Side-chain changes in a minibinder against SecB

A helix-borne phenylalanine, its ring set among aliphatic side chains, was the landmark of this site on the bacterial protein-export chaperone SecB.

Target sequence: MAENEVQVALQRIYVKDVSFESPNPVDSFSQQWKPQINVEMQTKNRLVADSVYEVSLEMTITAKNNDKSAFVIEVEQAGIFTIKGLEGEQLNRLIGTFCLNILFPYLRETVDSLCLKGSFPPLVLAPINFDQLYDQRGQKEEGQ

Starting minibinder, 65 residues: SLDNIVAFMKPFEDEDGNVVYRFRVFRNGRLVGVREVRYKKEEASFAKALYYFSMFLLEVLRRLQ

This is the structural model for those sequences.
């Protein structure tokens, strides 16, 4: 038994949920495109079989142009990962950093595709530092 | 498609007593990445090695796409 060995396998990557709304298209298309972008993020994970985890990254992206909603996008991007040889905090960190780093490019592509389908320019989401976010969440739990 | 990606981090000691972590990445059973990180025994950290393992795996996956 290789108890000191760590194994990570990428089994499957898929969109679990997605929505797109363009509530004011005529206004959006008739004005200069200078959107204010707001991104809200939520993450989840669960054990689905021995050493097998479903990890998901959910984002709600709102674009406002001239103080009116141009679009709202919701995407839940998920993946199935086999992770052996880790437990406790180290497992939680891998899921909250590495796994999300894998999922984010797929989520970004879906967002850009939805923008195109709505006749908007691609959004080009900025990179996310999941290691920094993970450290911040761990340190803020003292306050409740 | 990223089908059949499997990666391993294996620890061992070298002849000088250093702790070595060997990273291997396979795509469809074929080795596509190898890296080692080496620490003196008193400086070795599983968490540090795991971080570098994660970074290496991301680097390799980026090259495959």
């Amino acid at each position: 038994m290789a108890e000191n060995e760590v194994q990570v396998a990428l089994q499957r990557i898929y969109v679990k949920d997605v929505s797109f709304e363009s509530p004011n298209p005529v206004d959006s298309f008739s004005q200069q495109w200078k959107p204010q972008i707001n991104v809200e993020m939520q993450t989840k994970n669960r054990l689905v079989a021995d050493s097998v985890y479903e990890v998901s990254l959910e984002m709600t992206i709102t674009a406002k142009n001239n103080d009116k909603s141009a679009f709202v996008i919701e995407v839940e991007q998920a993946g199935i990962f086999t992770i052996k040889g880790l437990e406790g905090e180290q497992l939680n960190r891998l899921i909250g950093t590495f796994c999300l780093n894998i999922l984010f490019p797929y989520l970004r592509e879906t967002v850009d595709s939805l923008c195109l389908k709505g006749s908007f320019p691609p959004l080009v989401l900025a990179p996310i530092n999941f290691d920094q976010l993970y450290d911040q969440r761990g340190q803020k739990e003292e306050g409740q | 498609s990223l089908d059949n990606i499997v990666a391993f981090m294996k620890p061992f000691e070298d002849e000088d007593g250093n702790v070595v972590y060997r990273f291997r990445v396979f795509r469809n059973g074929r080795l596509v990445g190898v890296r080692e990180v080496r620490y003196k025994k008193e400086e070795a950290s599983f968490a540090k090695a795991l971080y570098y393992f994660s970074m290496f795996l991301l680097e390799v996956l980026r090259r495959l796409q």

All structures and binding outcomes described here were computed, and none was measured.

That phenylalanine was target F98, and in the starting complex the binder's helix covered it with S54, L57 and L58. Alongside, the binder's first strand paired with a SecB strand, binder I5, A7 and M9 making backbone hydrogen bonds to target L10, V8 and V6, respectively. Each design below carried one mutation of the parent, meaning the best design up to that point.

1. Introducing L2E gave a decline in predicted binding. In the parent, this leucine in the binder's N-terminal loop rested against target L10 and I13. Glutamate gave up both and only grazed target R12. A nearby opposite charge was apparently poor compensation for the lost hydrophobic contact, and the starting design remained the parent.

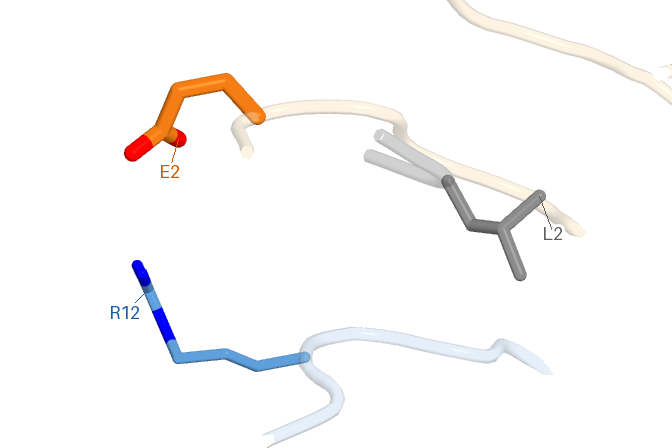
L2E near target R12, with the old binder laid onto the new pose; close-ups show the old side chain in gray, the new in orange and target residues in blue. These views use one predicted model apiece and draw its polar contacts as dashes; a bond that most other predictions lack is treated as absent in the text.

2. When A7E was applied, binding was expected to weaken. Binder A7 had shared a backbone hydrogen bond with target V8, whereas glutamate hydrogen-bonded to target Q7. The strand pairing slipped by one residue: binder N4 replaced I5 opposite target L10, and binder V6 took over target V8. The original register probably accommodated a long, charged side chain poorly, and alanine stayed.

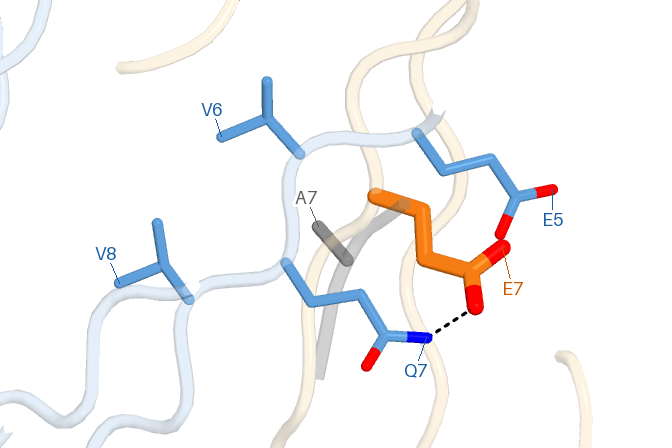
A7E beside target E5, V6, Q7 and V8.

3. The computed result for K10R was essentially unaltered binding. Lysine, on the binder's first strand, only brushed target E5, and arginine did the same. Neither formed a steady salt bridge despite the complementary charge, so the parent was retained.

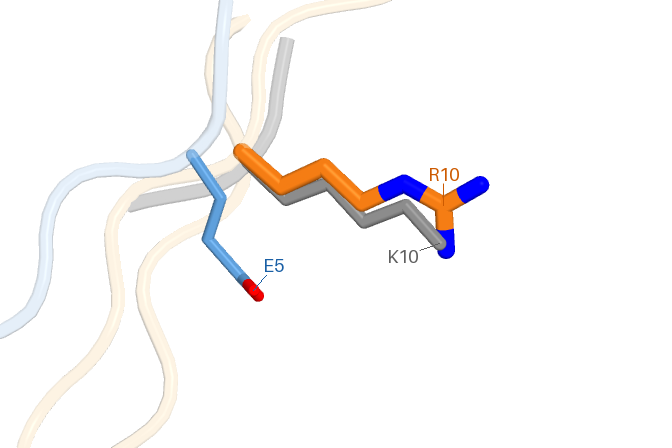
K10R beside target E5.

4. With F53P, predicted binding weakened. The phenylalanine on the binder's helix had made only glancing contact with target V6 and V8, and proline just reached target F98. The binder shifted, its F46 leaving target V6 while its F23 met target F98. Proline lacks the amide hydrogen that a helix uses and fills less space, either of which may have unsettled the fold. The mutation was dropped.

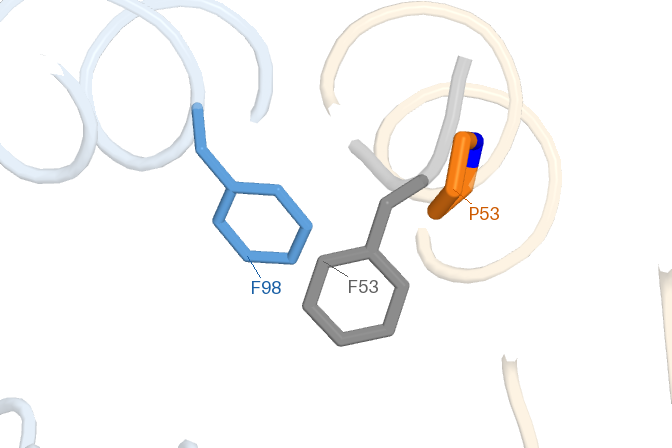
F53P near target F98, with the old binder superimposed on the new pose.

5. The model estimated that V6E diminished binding. Binder V6 had lain against target Q7 and A9; glutamate hydrogen-bonded to Q7 but lost A9. Farther away, binder L57 parted from target V8. Valine's compact, β-branched shape suits a strand, and the polar bond seemingly did not make up for losing it. Valine stayed.

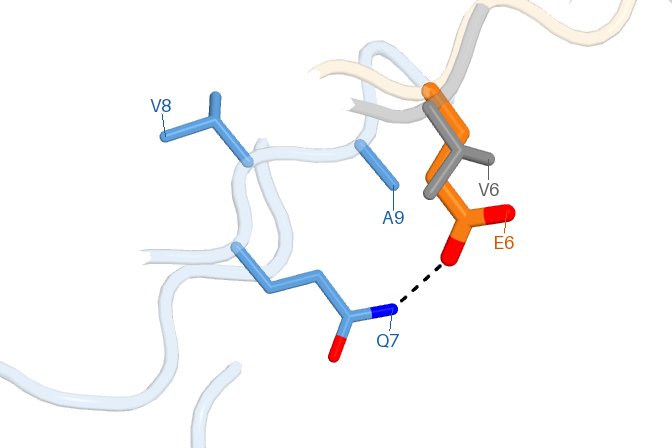
V6E across from target Q7, V8 and A9.

6. Introducing N4R brought a steep decline in predicted binding. Neither asparagine nor arginine at this binder loop position held a steady contact with SecB. The binder nevertheless moved: its A47 met target R93, its L50 exchanged target L86 and Q90 for R93 and L94, and its F46 left target V6. The contacts did not explain so large a loss, and the mutation was discarded.

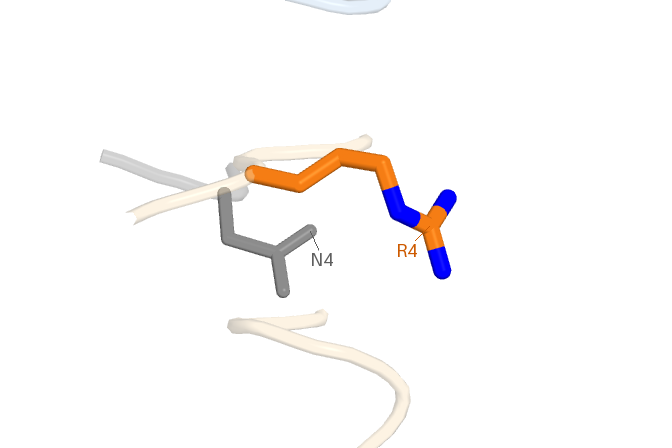
N4R, with no target residue close enough to be drawn.

7. When A47G was applied, modelled binding persisted about unchanged. Alanine on the binder's helix had skimmed target Q90, as did glycine. The methyl group evidently contributed little in this pose, and the parent was kept.

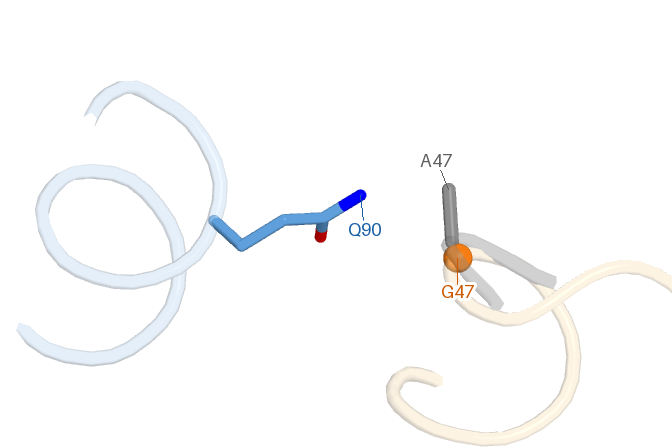
A47G near target Q90.

8. The computed result for V6F was much weaker binding. The ring retained valine's contact with target A9 but lost target Q7. The binder's helix contacts also changed, with L57 leaving target V8 and L50 trading target L86 and Q90 for L94. Together with V6E, this suggested that the strand position preferred a small branched residue to a longer one, whether charged or hydrophobic. Valine again stayed.

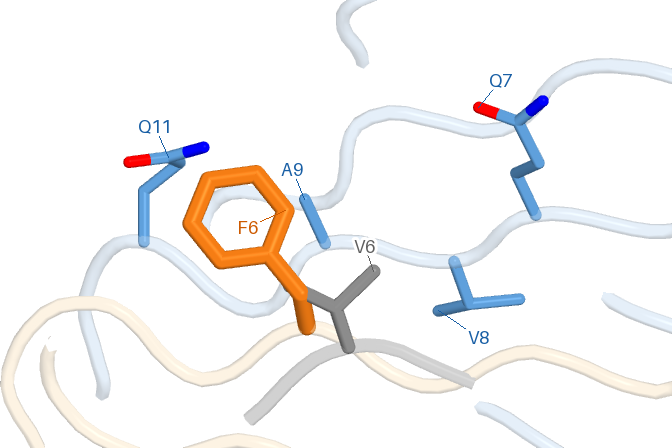
V6F alongside target Q7, V8, A9 and Q11.

9. With L61I, predicted binding improved. Leucine near the end of the binder's helix had touched target L10 and I102. Isoleucine preserved both and also reached target F98. The two residues are isomers, so the gain probably came from shape: moving the branch closer to the backbone seemed to fit the hydrophobic surface between the target's strand and helix better. This design became the parent.

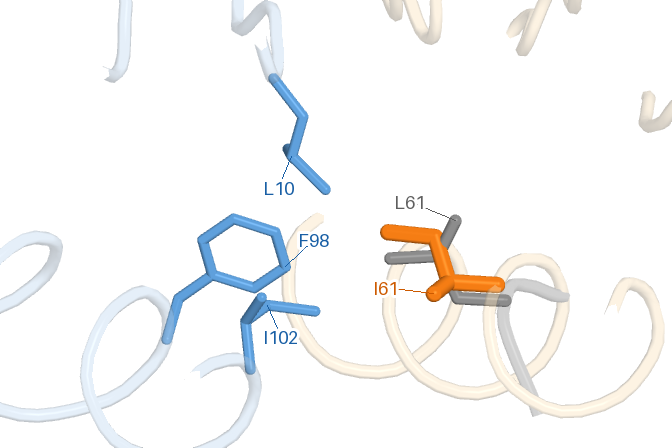
L61I among target L10, F98 and I102.

10. The model estimated that S54A did not appreciably change binding. Serine and alanine at this binder helix position both sat against target F98. A small side chain appeared sufficient opposite the ring, with or without a hydroxyl, and serine was retained.

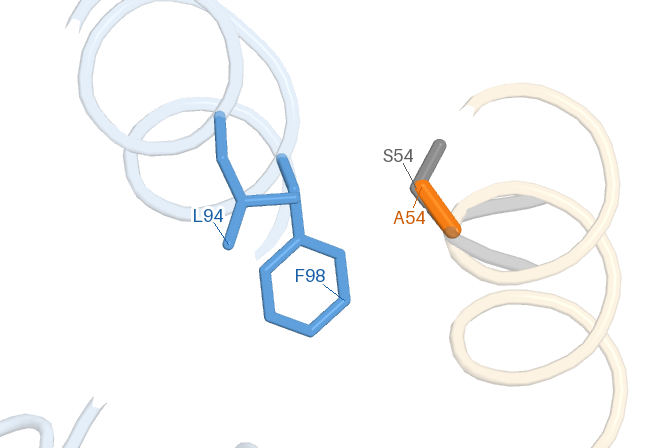
S54A facing target L94 and F98.

11. Introducing I61M gave a decline in predicted binding. Methionine still met target L10 and I102 but lost F98, and the hydrogen bond from binder Q65 to target Y106 disappeared. Like leucine, methionine is hydrophobic without a β-branch, and both fell short of isoleucine. That supported shape as the explanation, and I61 stayed.

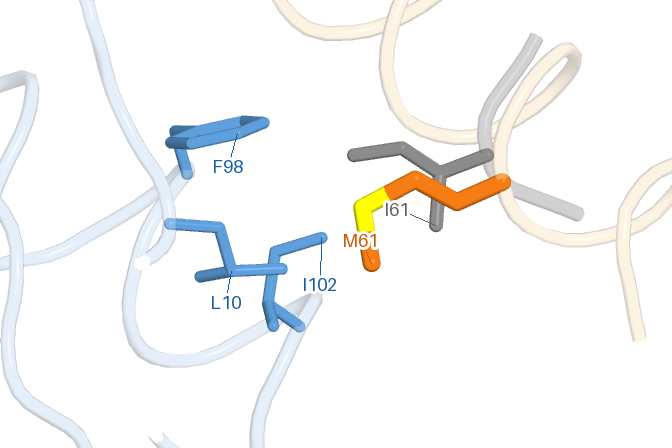
I61M among target L10, F98 and I102.

12. When A47S was applied, binding was expected to stay much the same. Serine formed a hydrogen bond to target Q90, which alanine had scarcely reached. Such a bond may merely replace bonds to water, leaving little net benefit. The mutation was not carried forward.

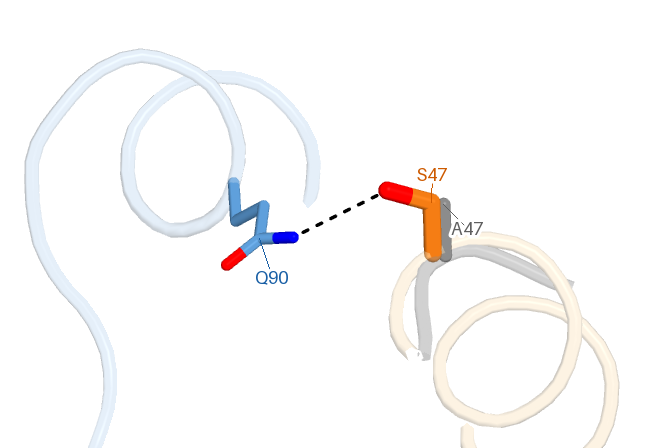
A47S beside target Q90.

13. The computed result for F12Y was practically unaltered binding. Neither ring at this binder strand position engaged SecB steadily, so the added hydroxyl had no lasting partner there. Binder F8 lost contact with target E5 at no evident cost, and the parent stood.

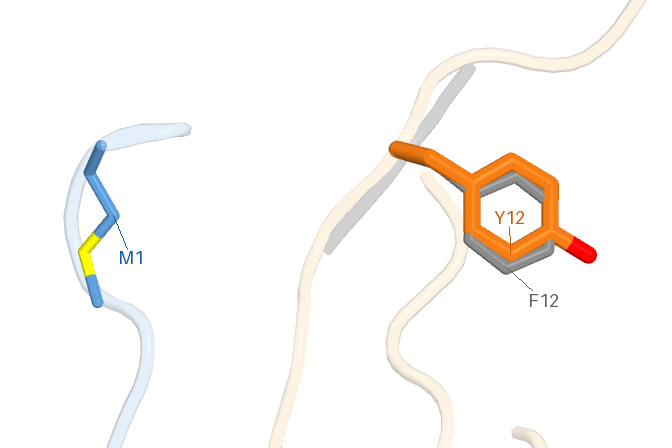
F12Y near target M1.

14. With K10F, predicted binding improved. Phenylalanine settled against target E5, which lysine and arginine had only brushed, perhaps because a flat ring could cover the glutamate's methylene groups. The binder also shifted: its A47 met target R93, its L50 moved from target L86 and Q90 to R93 and L94, and its F46 left target V6. The same exchanges had accompanied the large loss with N4R, so the ring's own contact was the likelier source of the gain. This design, which retained L61I, became the parent.

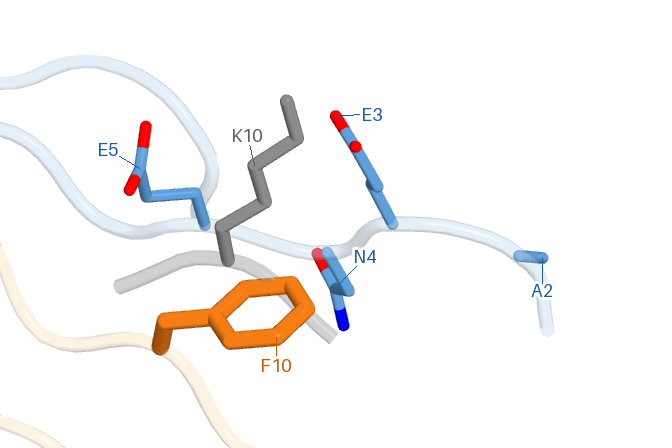
K10F alongside target A2, E3, N4 and E5.

15. The model estimated that F8M left binding about where it was. Methionine on the binder's first strand lay across target E5 and Q7, just as phenylalanine had. A flexible nonpolar chain seemed to serve as well as a ring here, and the parent kept F8.

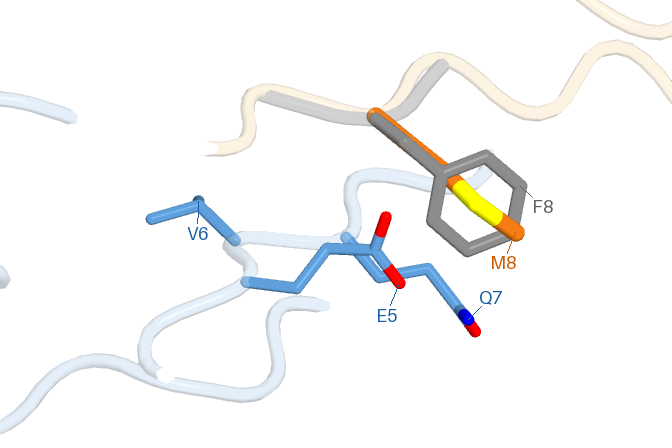
F8M across from target E5, V6 and Q7.

16. Introducing F53R produced a steep decline in predicted binding. In this parent, binder F53 rested against target F98. The arginine design could not be placed on SecB with confidence, so its contacts were unknown. Burying a charge among hydrophobic side chains was a plausible cause, and the mutation was rejected.

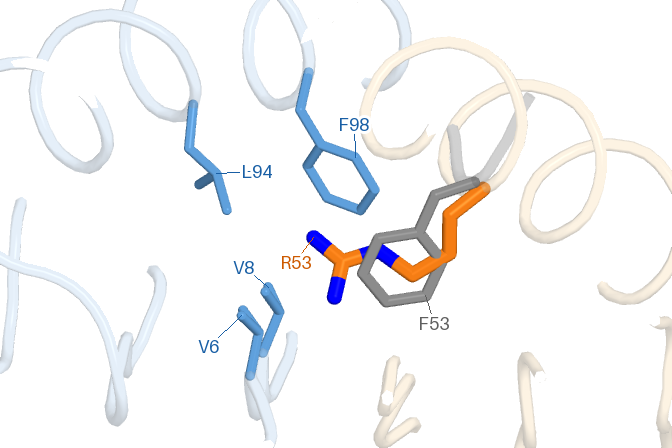
F53R laid onto the parent's pose, near target V6, V8, L94 and F98.

The best design overall was design 14, which combined K10F with L61I and was predicted to bind far better than the starting minibinder.

Final sequence: SLDNIVAFMFPFEDEDGNVVYRFRVFRNGRLVGVREVRYKKEEASFAKALYYFSMFLLEVIRRLQ

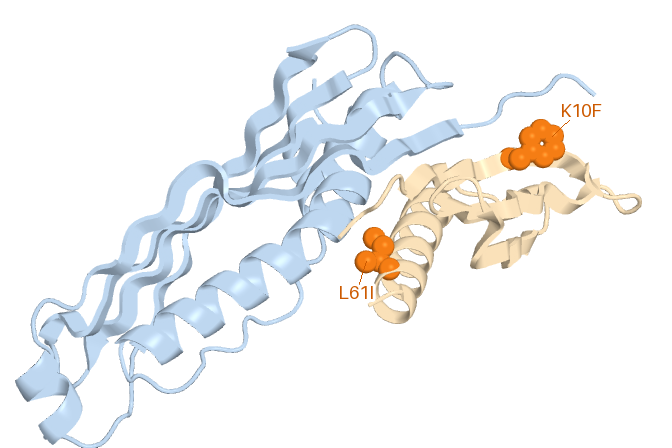
The whole final complex, with the target in pale blue, the binder in pale orange and the side chains that differ from the start, F10 and I61, as orange spheres.

The predictions favored a binder that paired one strand with SecB and laid a largely hydrophobic helix face around target F98. In the confidently modelled final complex, binder I5, A7 and M9 supplied the backbone pairing. Along that strand, the preferred side chains were a compact valine at position 6, a small alanine at 7, phenylalanine or methionine at 8, and phenylalanine over a basic residue at 10. In the preceding loop, leucine at position 2 lay against target R12 and I13.

On the binder's helix, F46, A47 and L50 covered the patch formed by target L86, Q90, R93 and L94. An aromatic F53, a small residue at 54 and L57 surrounded target F98, while binder S54, M55 and L58 extended the interface over target N101, I102 and P105. Isoleucine was the best residue tried at binder position 61, although it was no longer among the main contacts in the final pose.

The predictions disfavored glutamate at binder positions 2, 6 and 7, a bulky ring at 6, arginine at 4, and proline or arginine at 53. New hydrogen bonds to the target's glutamines brought no predicted advantage in the designs that made them; the modelled gains came from nonpolar side chains that appeared to fit the neighboring target surface.